# Antibody Fv variants against a Marinilabiliaceae DUF1508 domain-containing protein

Target sequence: MKFVISKKSEGAYQFFLKNAENKPVLWSPRFATKNQCLDGIAHLRRHVQAEPTFDKWQTDSGRYVFHLKSNDGHLLAMSAPFGSKFECVRHISEVKENISSEIEGDVSY

Starting Fv, numbered sequentially along each chain: VH: QVQLQESGPGLVKPSQTLSLTCSFSGFYDPNDINIIGWIRQPSGKGLEWLAHIDDEDDKYYNPSLKSRLTISKDTSKNQVSLKITSVTAADTAVYFCAHSSSPTGALDYWGQGTLVTVSS VL: DIQMTQSTSSLSASVGDRVTITCRASQSVRNMLNWYQQKPGKAVKLLIYYANILESGVPSRFSGSGSGTDYTLTISSLQQEDFATYFCQQSHSYPFTFGQGTKLEIK

Structure prediction before any mutation:
């Protein structure tokens, strides 16, 4: 896995955690600057390495998600929707094992 | 950035099928979730969500209208279409298309809306 | 369906005022709560998503708070361009639903 930072537009940056197939498994909120986005990755790493709480639930019929929130309730990252609870829990484990993944270079499109 | 424009018939007679098209343009980030949906607003009233379609062609409909709604996407034309069958005066509204780029389901881009009037 | 209630349909305020708009969900929406601004002749604009995250390009005088079923939008110092209709919307469960709107008018 690796972190990827994307410039969405002027004043909008977002990071992703991508699997080996280059598919995002985590989405961040949008940040105004690249430095804030980098700080977001650092904050997410510290949160997961301490005592992370994965807030997971069913959002609609047959789909499951998890969110990572800071202690004060700010969103750090969110998952894709999963078709099963088992798949959701499996991805939580993968995120925990891969949270120290390297940051790929800046990608602007 | 994503830009959205609705087009529709303006006037439709009762019992006919209402057809709407949303044309979208802008940067398509391969990392985004791209969900395009339809919302309507009758004059002086609130907003009503109608349908969404995502990048995997999964479709979601408002259950109160589901039997009358069809959403489809043509990615070669950058268009999303909505059909509403058997329209009545209750279907008179401004129709918006809107876009969500994340699992939050927040609608981060909206079109300006198109008025559809159902009248004899 | 999750019903979204904005108890106030209209508010009068002056430039410089602090304004609070409330939204209540019929069941917990787990911060999947978004705020929009609507002006006549303009596209609807996302202000706040996930209860408290400011959308890019939105002035910092806008903020969101709340959890569970009770949410608020706050404008810390009202500007002339902020007179509009504000809607909350839940994106926790289909069908997505909106509050009725709160029209913010000049006093």
């Amino acid at each position: 896995m690796k972190f990827v930072i994307s410039k969405k537009s002027e004043g909008a940056y977002q990071f992703f955690l991508k699997n080996a197939e280059n598919k995002p498994v985590l989405w961040s909120p949008r940040f105004a600057t690249k430095n804030q986005c980098l700080d977001g990755i650092a904050h997410l790493r510290r949160h997961v390495q301490a005592e992370p709480t994965f807030d997971k639930w069913q959002t609609d019929s047959g789909r499951y998600v998890f969110h990572l929130k800071s202690n004060d309730g700010h969103l750090l990252a969110m998952s894709a929707p999963f078709g099963s609870k088992f798949e959701c829990v499996r991805h939580i484990s993968e995120v925990k094992e891969n949270i120290s993944s390297e940051i790929e270079g800046d990608v602007s499109y | 950035q994503v830009q959205l424009q609705e087009s529709g018939p303006g006037l439709v007679k009762p019992s006919q099928t209402l057809s709407l098209t949303c044309s979208f343009s802008g940067f398509y980030d391969p990392n985004d979730i791209n969900i395009i949906g339809w919302i309507r607003q009758p004059s002086g009233k609130g907003l009503e969500w109608l349908a969404h379609i995502d990048d995997e062609d999964d479709k979601y409909y408002n259950p109160s209208l589901k039997s009358r709604l069809t959403i489809s996407k043509d990615t070669s034309k950058n268009q999303v279409s909505l059909k509403i069958t058997s329209v009545t005066a209750a279907d008179t509204a401004v129709y918006f298309c809107a876009h969500s780029s994340s699992p939050t389901g927040a609608l981060d881009y909206w079109g300006q809306g198109t008025l559809v009037t159902v009248s004899s | 369906d999750i019903q979204m209630t904005q108890s106030t349909s209209s508010l009068s305020a002056s430039v410089g005022d602090r304004v609070t708009i409330t939204c209540r969900a019929s069941q917990s929406v787990r911060n999947m709560l978004n705020w929009y601004q609507q002006k006549p002749g303009k596209a609807v604009k996302l202000l706040i998503y996930y209860a408290n995250i400011l959308e890019s390009g939105v002035p910092s005088r806008f903020s969101g708070s709340g959890s569970g079923t009770d949410y608020t939008l706050t404008i810390s110092s009202l500007q002339q361009e902020d007179f509009a209709t504000y809607f909350c919307q839940q994106s926790h469960s289909y069908p997505f639903t909106f509050g009725q709107g709160t029209k913010l008018e000049i006093k």

All structures and binding effects described here were predicted, not measured.

## Heavy p.Asn31Tyr + heavy p.Ser101Tyr + light p.Arg30Asp

Heavy Asn31 touched target Phe16 and Pro24 and hydrogen-bonded to Lys18 and Trp27. Heavy Ser101 hydrogen-bonded to target Arg30, while light Arg30 paired with target Asp55 and rested on Trp57. Predicted affinity after these swaps stood below that of the reference, initially the starting design. No reliable pose emerged, but losing polar contacts may have contributed.

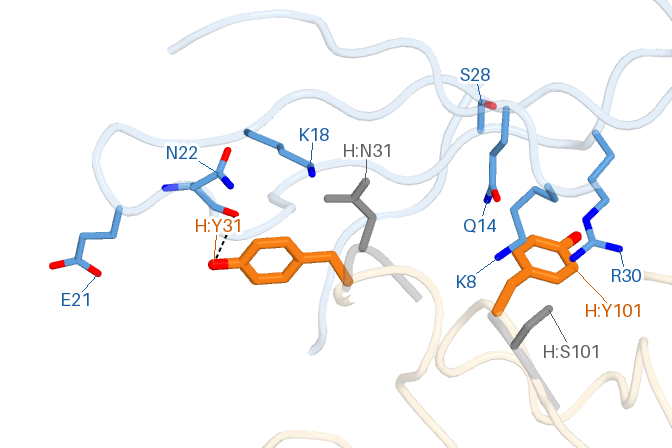
Heavy p.Asn31Tyr + p.Ser101Tyr (old side chains gray, new orange) with target Lys18 and Arg30 (blue). Each close-up shows one of several predicted models, with close polar atoms joined by dashes; the discussion ignores those that don't recur across predictions.

## Light p.Tyr49Glu

Light Tyr49, a framework residue, hydrogen-bonded to the backbone of target Arg30. In predicted binding, the variant was impaired. Its pose was uncertain, though a negative charge near arginine apparently could not replace the phenol group.

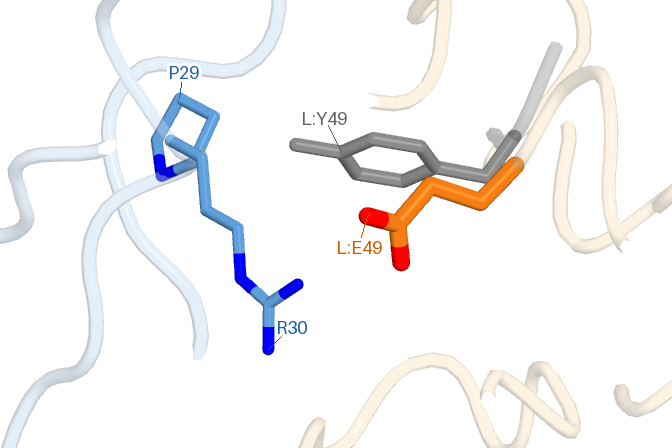
Light p.Tyr49Glu with target Pro29 and Arg30.

## Heavy p.Asn31Trp

Heavy Asn31, in CDR-H1, lay among target Phe16, Lys18, Pro24 and Trp27. Relative to the reference, tryptophan seemed to disfavor modelled complex formation. Its contacts were unresolved; the indole may have been too bulky for this site.

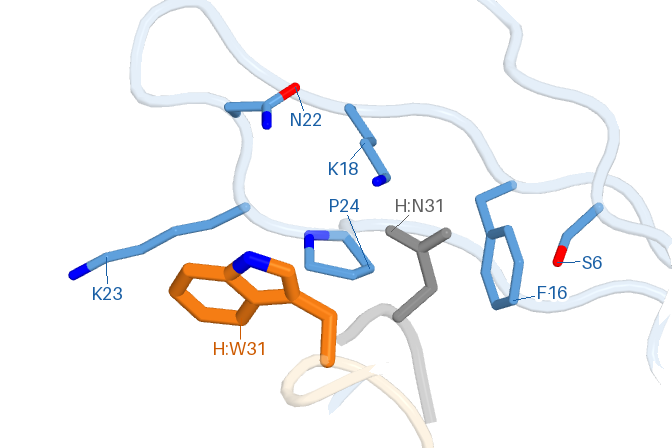
Heavy p.Asn31Trp with target Phe16, Lys18 and Pro24.

## Light p.Met32Trp

Light Met32, in CDR-L1, grazed target Trp57 and His67. Per the model, the swap probably impaired target recognition. Without a dependable pose, the cause remained unclear.

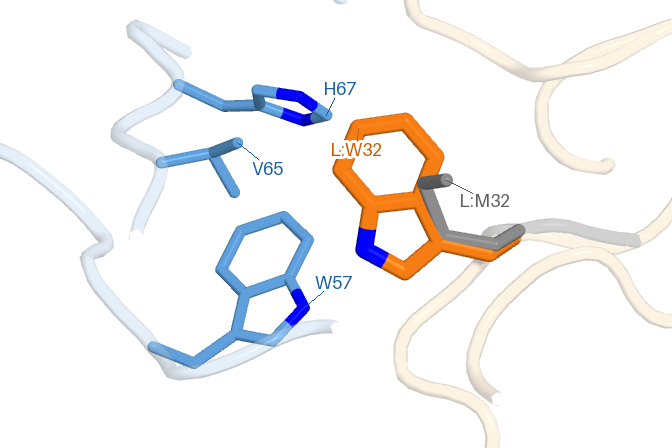
Light p.Met32Trp, overlaid on the reference pose, with target Trp57 and His67.

## Heavy p.Phe27Trp + heavy p.Asn31Gln + light p.Tyr94Phe

Heavy Phe27 rested against target Tyr109, heavy Asn31 bonded to target Lys18 and Trp27, and light Tyr94 brushed target Asp60. Computed affinity fell below that of the reference. The pose was unreliable and no swap was isolated, although glutamine, like tyrosine and tryptophan, enlarged heavy position 31.

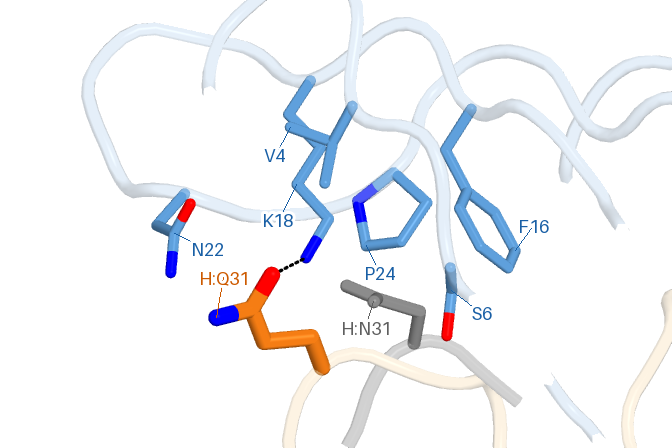
Heavy p.Asn31Gln with target Phe16, Lys18 and Pro24.

## Heavy p.Tyr60Lys + heavy p.Ser101Gly + light p.His92Phe

Heavy Tyr60 just reached target Arg63, heavy Ser101 bonded to target Arg30, and light His92 lay against target Trp57. Binding-wise, the variant was predicted to be impaired. Its placement was uncertain; lysine near Arg63 or loss of the serine hydroxyl could have been costly.

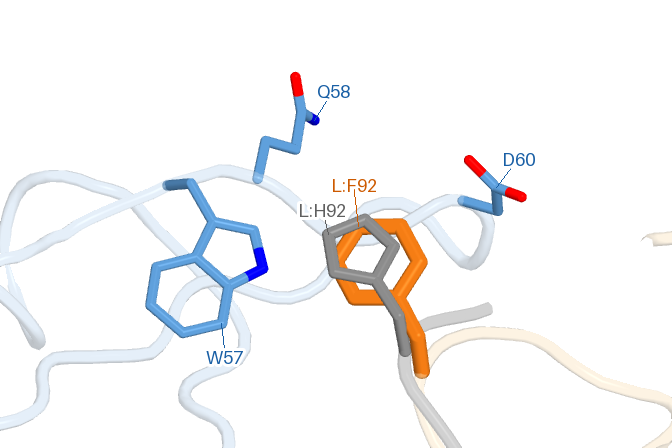
Light p.His92Phe with target Trp57 and Asp60.

## Heavy p.Thr104Asp + light p.His92Phe + light p.Tyr94Thr

Heavy Thr104, in CDR-H3, contacted target Met78. In CDR-L3, light His92 met target Trp57 and light Tyr94 skimmed target Asp60. Relative to the reference, the swaps seemed to strongly favor modelled complex formation, and this variant became the reference.

Heavy Asp104 and light Phe92 kept the same partners, while light Thr94 formed hydrogen bonds with target Asp60, including through backbone. The shorter threonine may have suited this acidic loop residue better, but its contribution was not isolated.

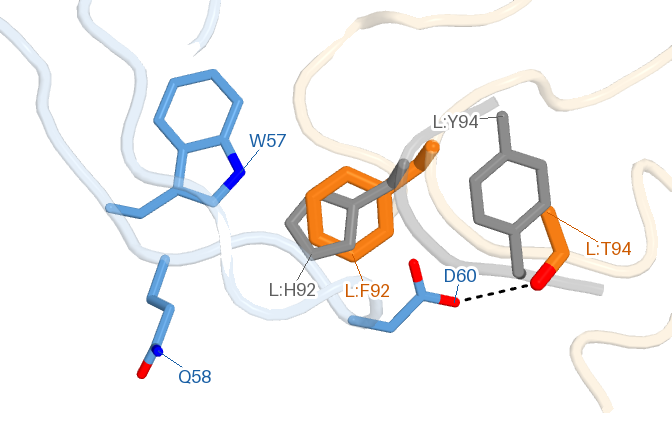
Light p.Tyr94Thr + p.His92Phe with target Trp57 and Asp60.

## Heavy p.Ser101Ala + light p.Arg30Leu + light p.Tyr50Arg

Heavy Ser101 now only grazed target Trp27 and Arg30. Light Arg30 engaged target Asp55 and Trp57, and light Tyr50, in CDR-L2, hydrogen-bonded to target His67 while touching Lys69 and Leu75. Predicted affinity stood far below that of the reference. No trustworthy pose resulted; removing a salt bridge and adding positive charge beside target Lys69 were plausible causes.

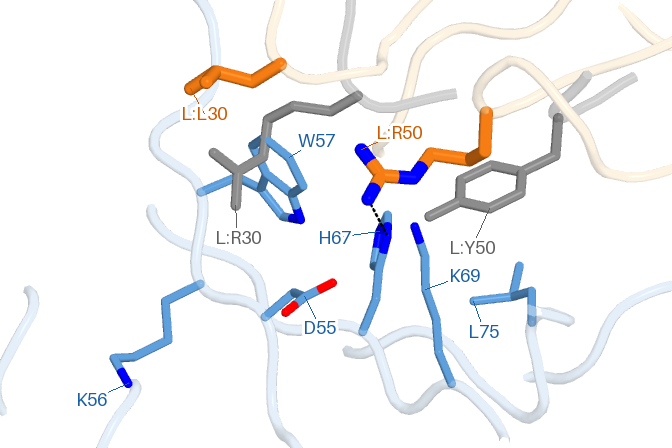
Light p.Tyr50Arg + p.Arg30Leu with target Asp55, Trp57, His67 and Lys69.

## Heavy p.Asp55Leu + heavy p.Tyr60Arg + heavy p.Ser102Gly

In CDR-H2, heavy Asp55 had no lasting target partner and heavy Tyr60 touched target Ser61. Heavy Ser102 brushed target Trp27, Arg30 and Met78. In predicted binding, the variant was improved, and it became the reference.

Heavy Leu55 remained unengaged, heavy Arg60 still met target Ser61, and heavy Gly102 grazed target Trp27. Elsewhere, heavy Tyr28 gained packing against target Lys7 and Lys8, as did heavy Asp32 against target Phe16, while heavy Asp29 lost interactions with target Ser6, Lys8 and Tyr109. The benefit may therefore have been indirect.

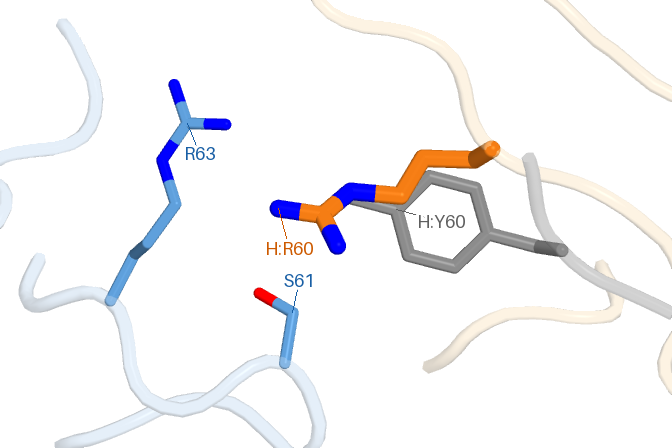
Heavy p.Tyr60Arg with target Ser61 and Arg63.

## Heavy p.Asp32Leu + heavy p.Gly102Arg + light p.Tyr50Arg

Heavy Asp32 hydrogen-bonded to target Ser6 and Lys8 and touched Phe16. Heavy Gly102 skimmed target Trp27, and light Tyr50 engaged target His67, Lys69 and Leu75. Per the model, the swaps probably impaired recognition severely. The new contacts were indeterminate, but added positive charge may have suited this lysine-bearing surface poorly.

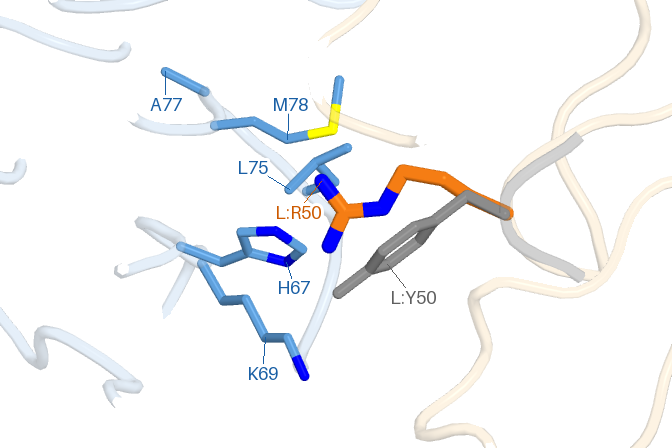
Light p.Tyr50Arg, overlaid on the reference pose, with target His67, Lys69 and Leu75.

## Light p.Tyr49Thr + light p.Glu55Lys + light p.Ser93Ala

Light Tyr49 and Glu55 held target Arg30 by a backbone hydrogen bond and a salt bridge, respectively. Light Ser93 hydrogen-bonded to target Asp60. Relative to the reference, the swaps seemed to strongly disfavor modelled complex formation.

The pose shifted: light Thr49 scarcely reached target Arg30, light Lys55 found no steady partner, and light Ala93 kept only packing against target Asp60. Packing against target Phe16 and Ala12 was also lost. Broken bonds and charge reversal beside target Arg30 probably contributed.

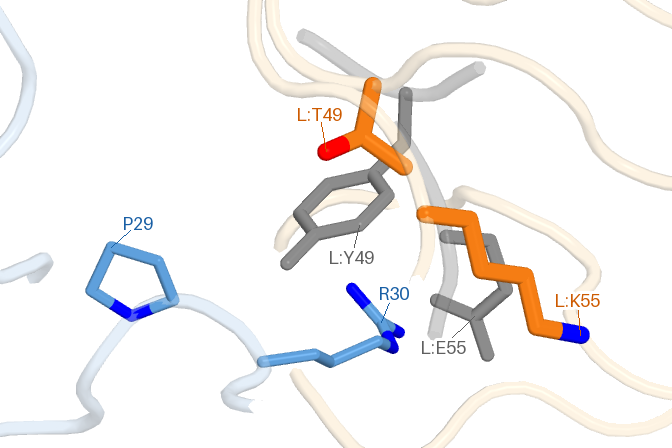
Light p.Tyr49Thr + p.Glu55Lys with target Pro29 and Arg30.

## Heavy p.Tyr28Asp + light p.Phe92His + light p.Phe96Tyr

Heavy Tyr28 lay along target Lys7 and Lys8, light Phe92 met target Trp57, and light Phe96 lacked a steady partner. Predicted affinity stood about level with that of the reference, which was retained.

Heavy Asp28 and light His92 made only marginal contact, and light Tyr96 remained unengaged. New hydrogen bonds from heavy Asp29 and Asn31 to target Asn22 may have offset the lost packing.

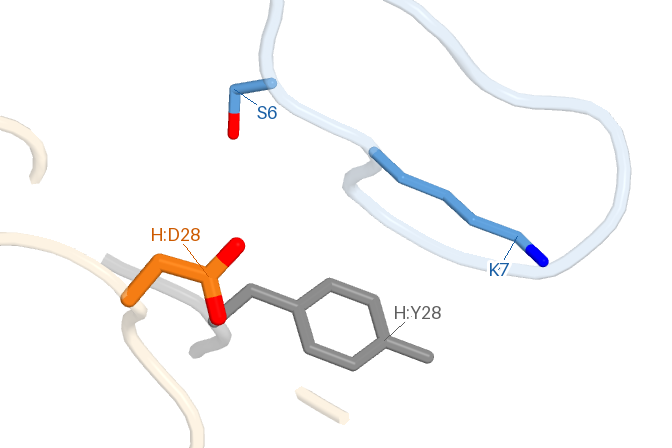
Heavy p.Tyr28Asp with target Ser6 and Lys7, the reference overlaid on the variant's pose.

## Heavy p.Leu107Phe

Heavy Leu107, in CDR-H3, made no persistent target contact. In computed binding, the variant was improved, and it became the reference. Heavy Phe107 was likewise unengaged, but light Tyr50 gained packing against target Met78. The ring may have adjusted the antibody's internal packing, although the contacts did not establish this.

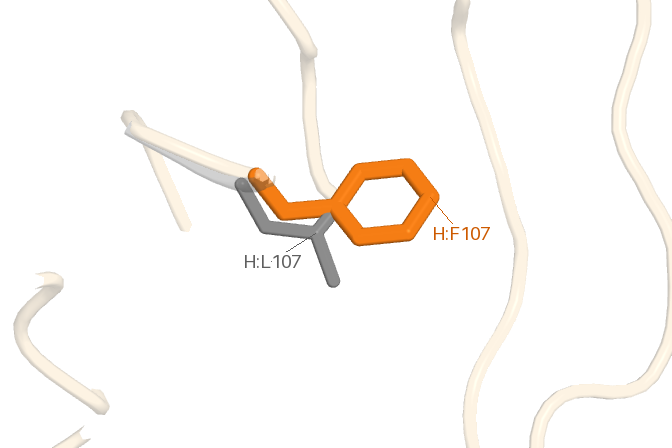
Heavy p.Leu107Phe, with no target residue close enough to draw.

## Heavy p.Asp32Val + heavy p.Ser101Gln + light p.Arg30Phe

Heavy Asp32 paired with target Lys18, bonded to Ser6 and touched Phe16. Heavy Ser101 contacted target Gln14 and Arg30, and light Arg30 engaged target Asp55 and Trp57. Relative to the reference, the swaps were predicted to strongly disfavor complex formation.

Heavy Val32 touched target Lys8 and Phe16, heavy Gln101 met target Lys8, and light Phe30 disengaged. Heavy Asp104 gained a salt bridge to target Arg30, but heavy Asp29 lost its bridge to target Lys18. The net loss of charge pairs probably outweighed the new packing.

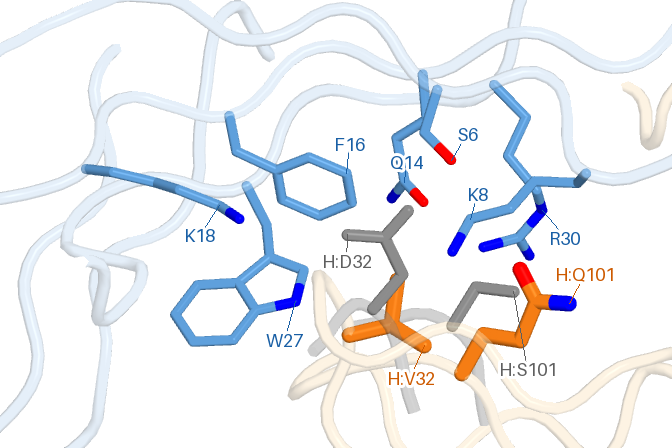
Heavy p.Ser101Gln + p.Asp32Val with target Lys8, Phe16, Lys18 and Arg30.

## Light p.Tyr49Trp

Light Tyr49 lay against target Pro29 and Arg30 and bonded to the latter's backbone. Per the model, tryptophan probably impaired recognition severely. It touched target Pro29, Leu75 and Met78 but lacked the hydrogen bond, while light Tyr50 and Ile53 lost packing against target Met78 and Pro29, respectively. Together with the glutamate and threonine variants, this suggested that tyrosine's ring size and hydroxyl position both mattered.

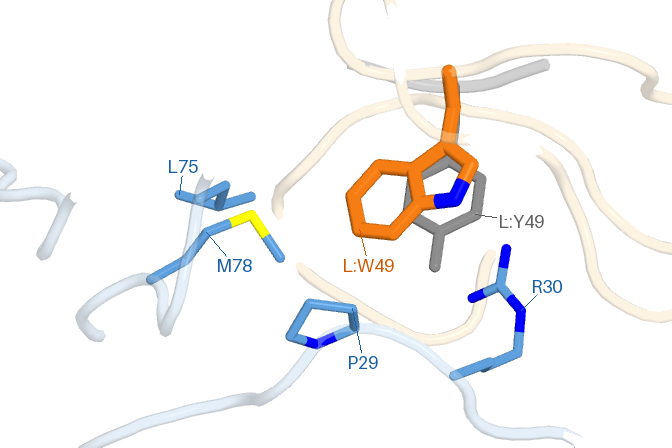
Light p.Tyr49Trp with target Pro29, Arg30, Leu75 and Met78.

## Final design and what the predictions favored

The best design carried heavy p.Asp55Leu + p.Tyr60Arg + p.Ser102Gly + p.Thr104Asp + p.Leu107Phe and light p.His92Phe + p.Tyr94Thr. Its interface was modelled confidently, and its predicted binding far surpassed the starting design's.

Final sequence: VH: QVQLQESGPGLVKPSQTLSLTCSFSGFYDPNDINIIGWIRQPSGKGLEWLAHIDLEDDKRYNPSLKSRLTISKDTSKNQVSLKITSVTAADTAVYFCAHSSGPDGAFDYWGQGTLVTVSS VL: DIQMTQSTSSLSASVGDRVTITCRASQSVRNMLNWYQQKPGKAVKLLIYYANILESGVPSRFSGSGSGTDYTLTISSLQQEDFATYFCQQSFSTPFTFGQGTKLEIK

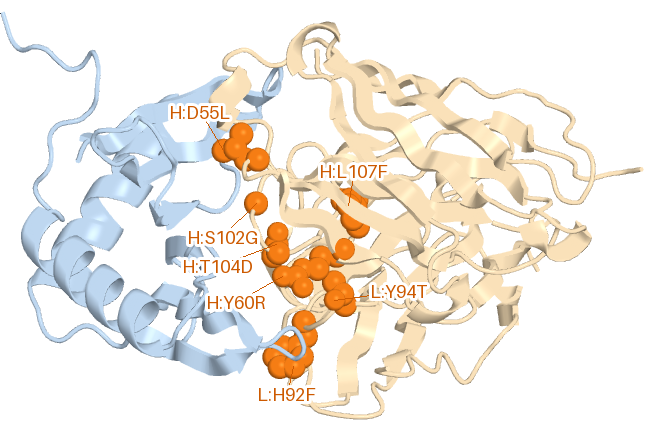
The final complex, with the target pale blue, the binder pale orange and changed side chains as orange spheres.

The predictions favored complementary charges: heavy Asp29 and Asp32 at target Lys18, heavy Asp108 and light Glu55 at target Arg30, and light Arg30 at target Asp55. They also favored tyrosines at light 49 and 50, combining packing with hydrogen bonds, small hydroxyl side chains in CDR-L3 near target Asp60, and phenylalanine at heavy 107.

Disfavored were tryptophan at heavy 31 or light 32 and every tested replacement of light Tyr49. Combined swaps argued more tentatively against arginine at light 50 and against trading salt-bridging residues for hydrophobic or oppositely charged ones.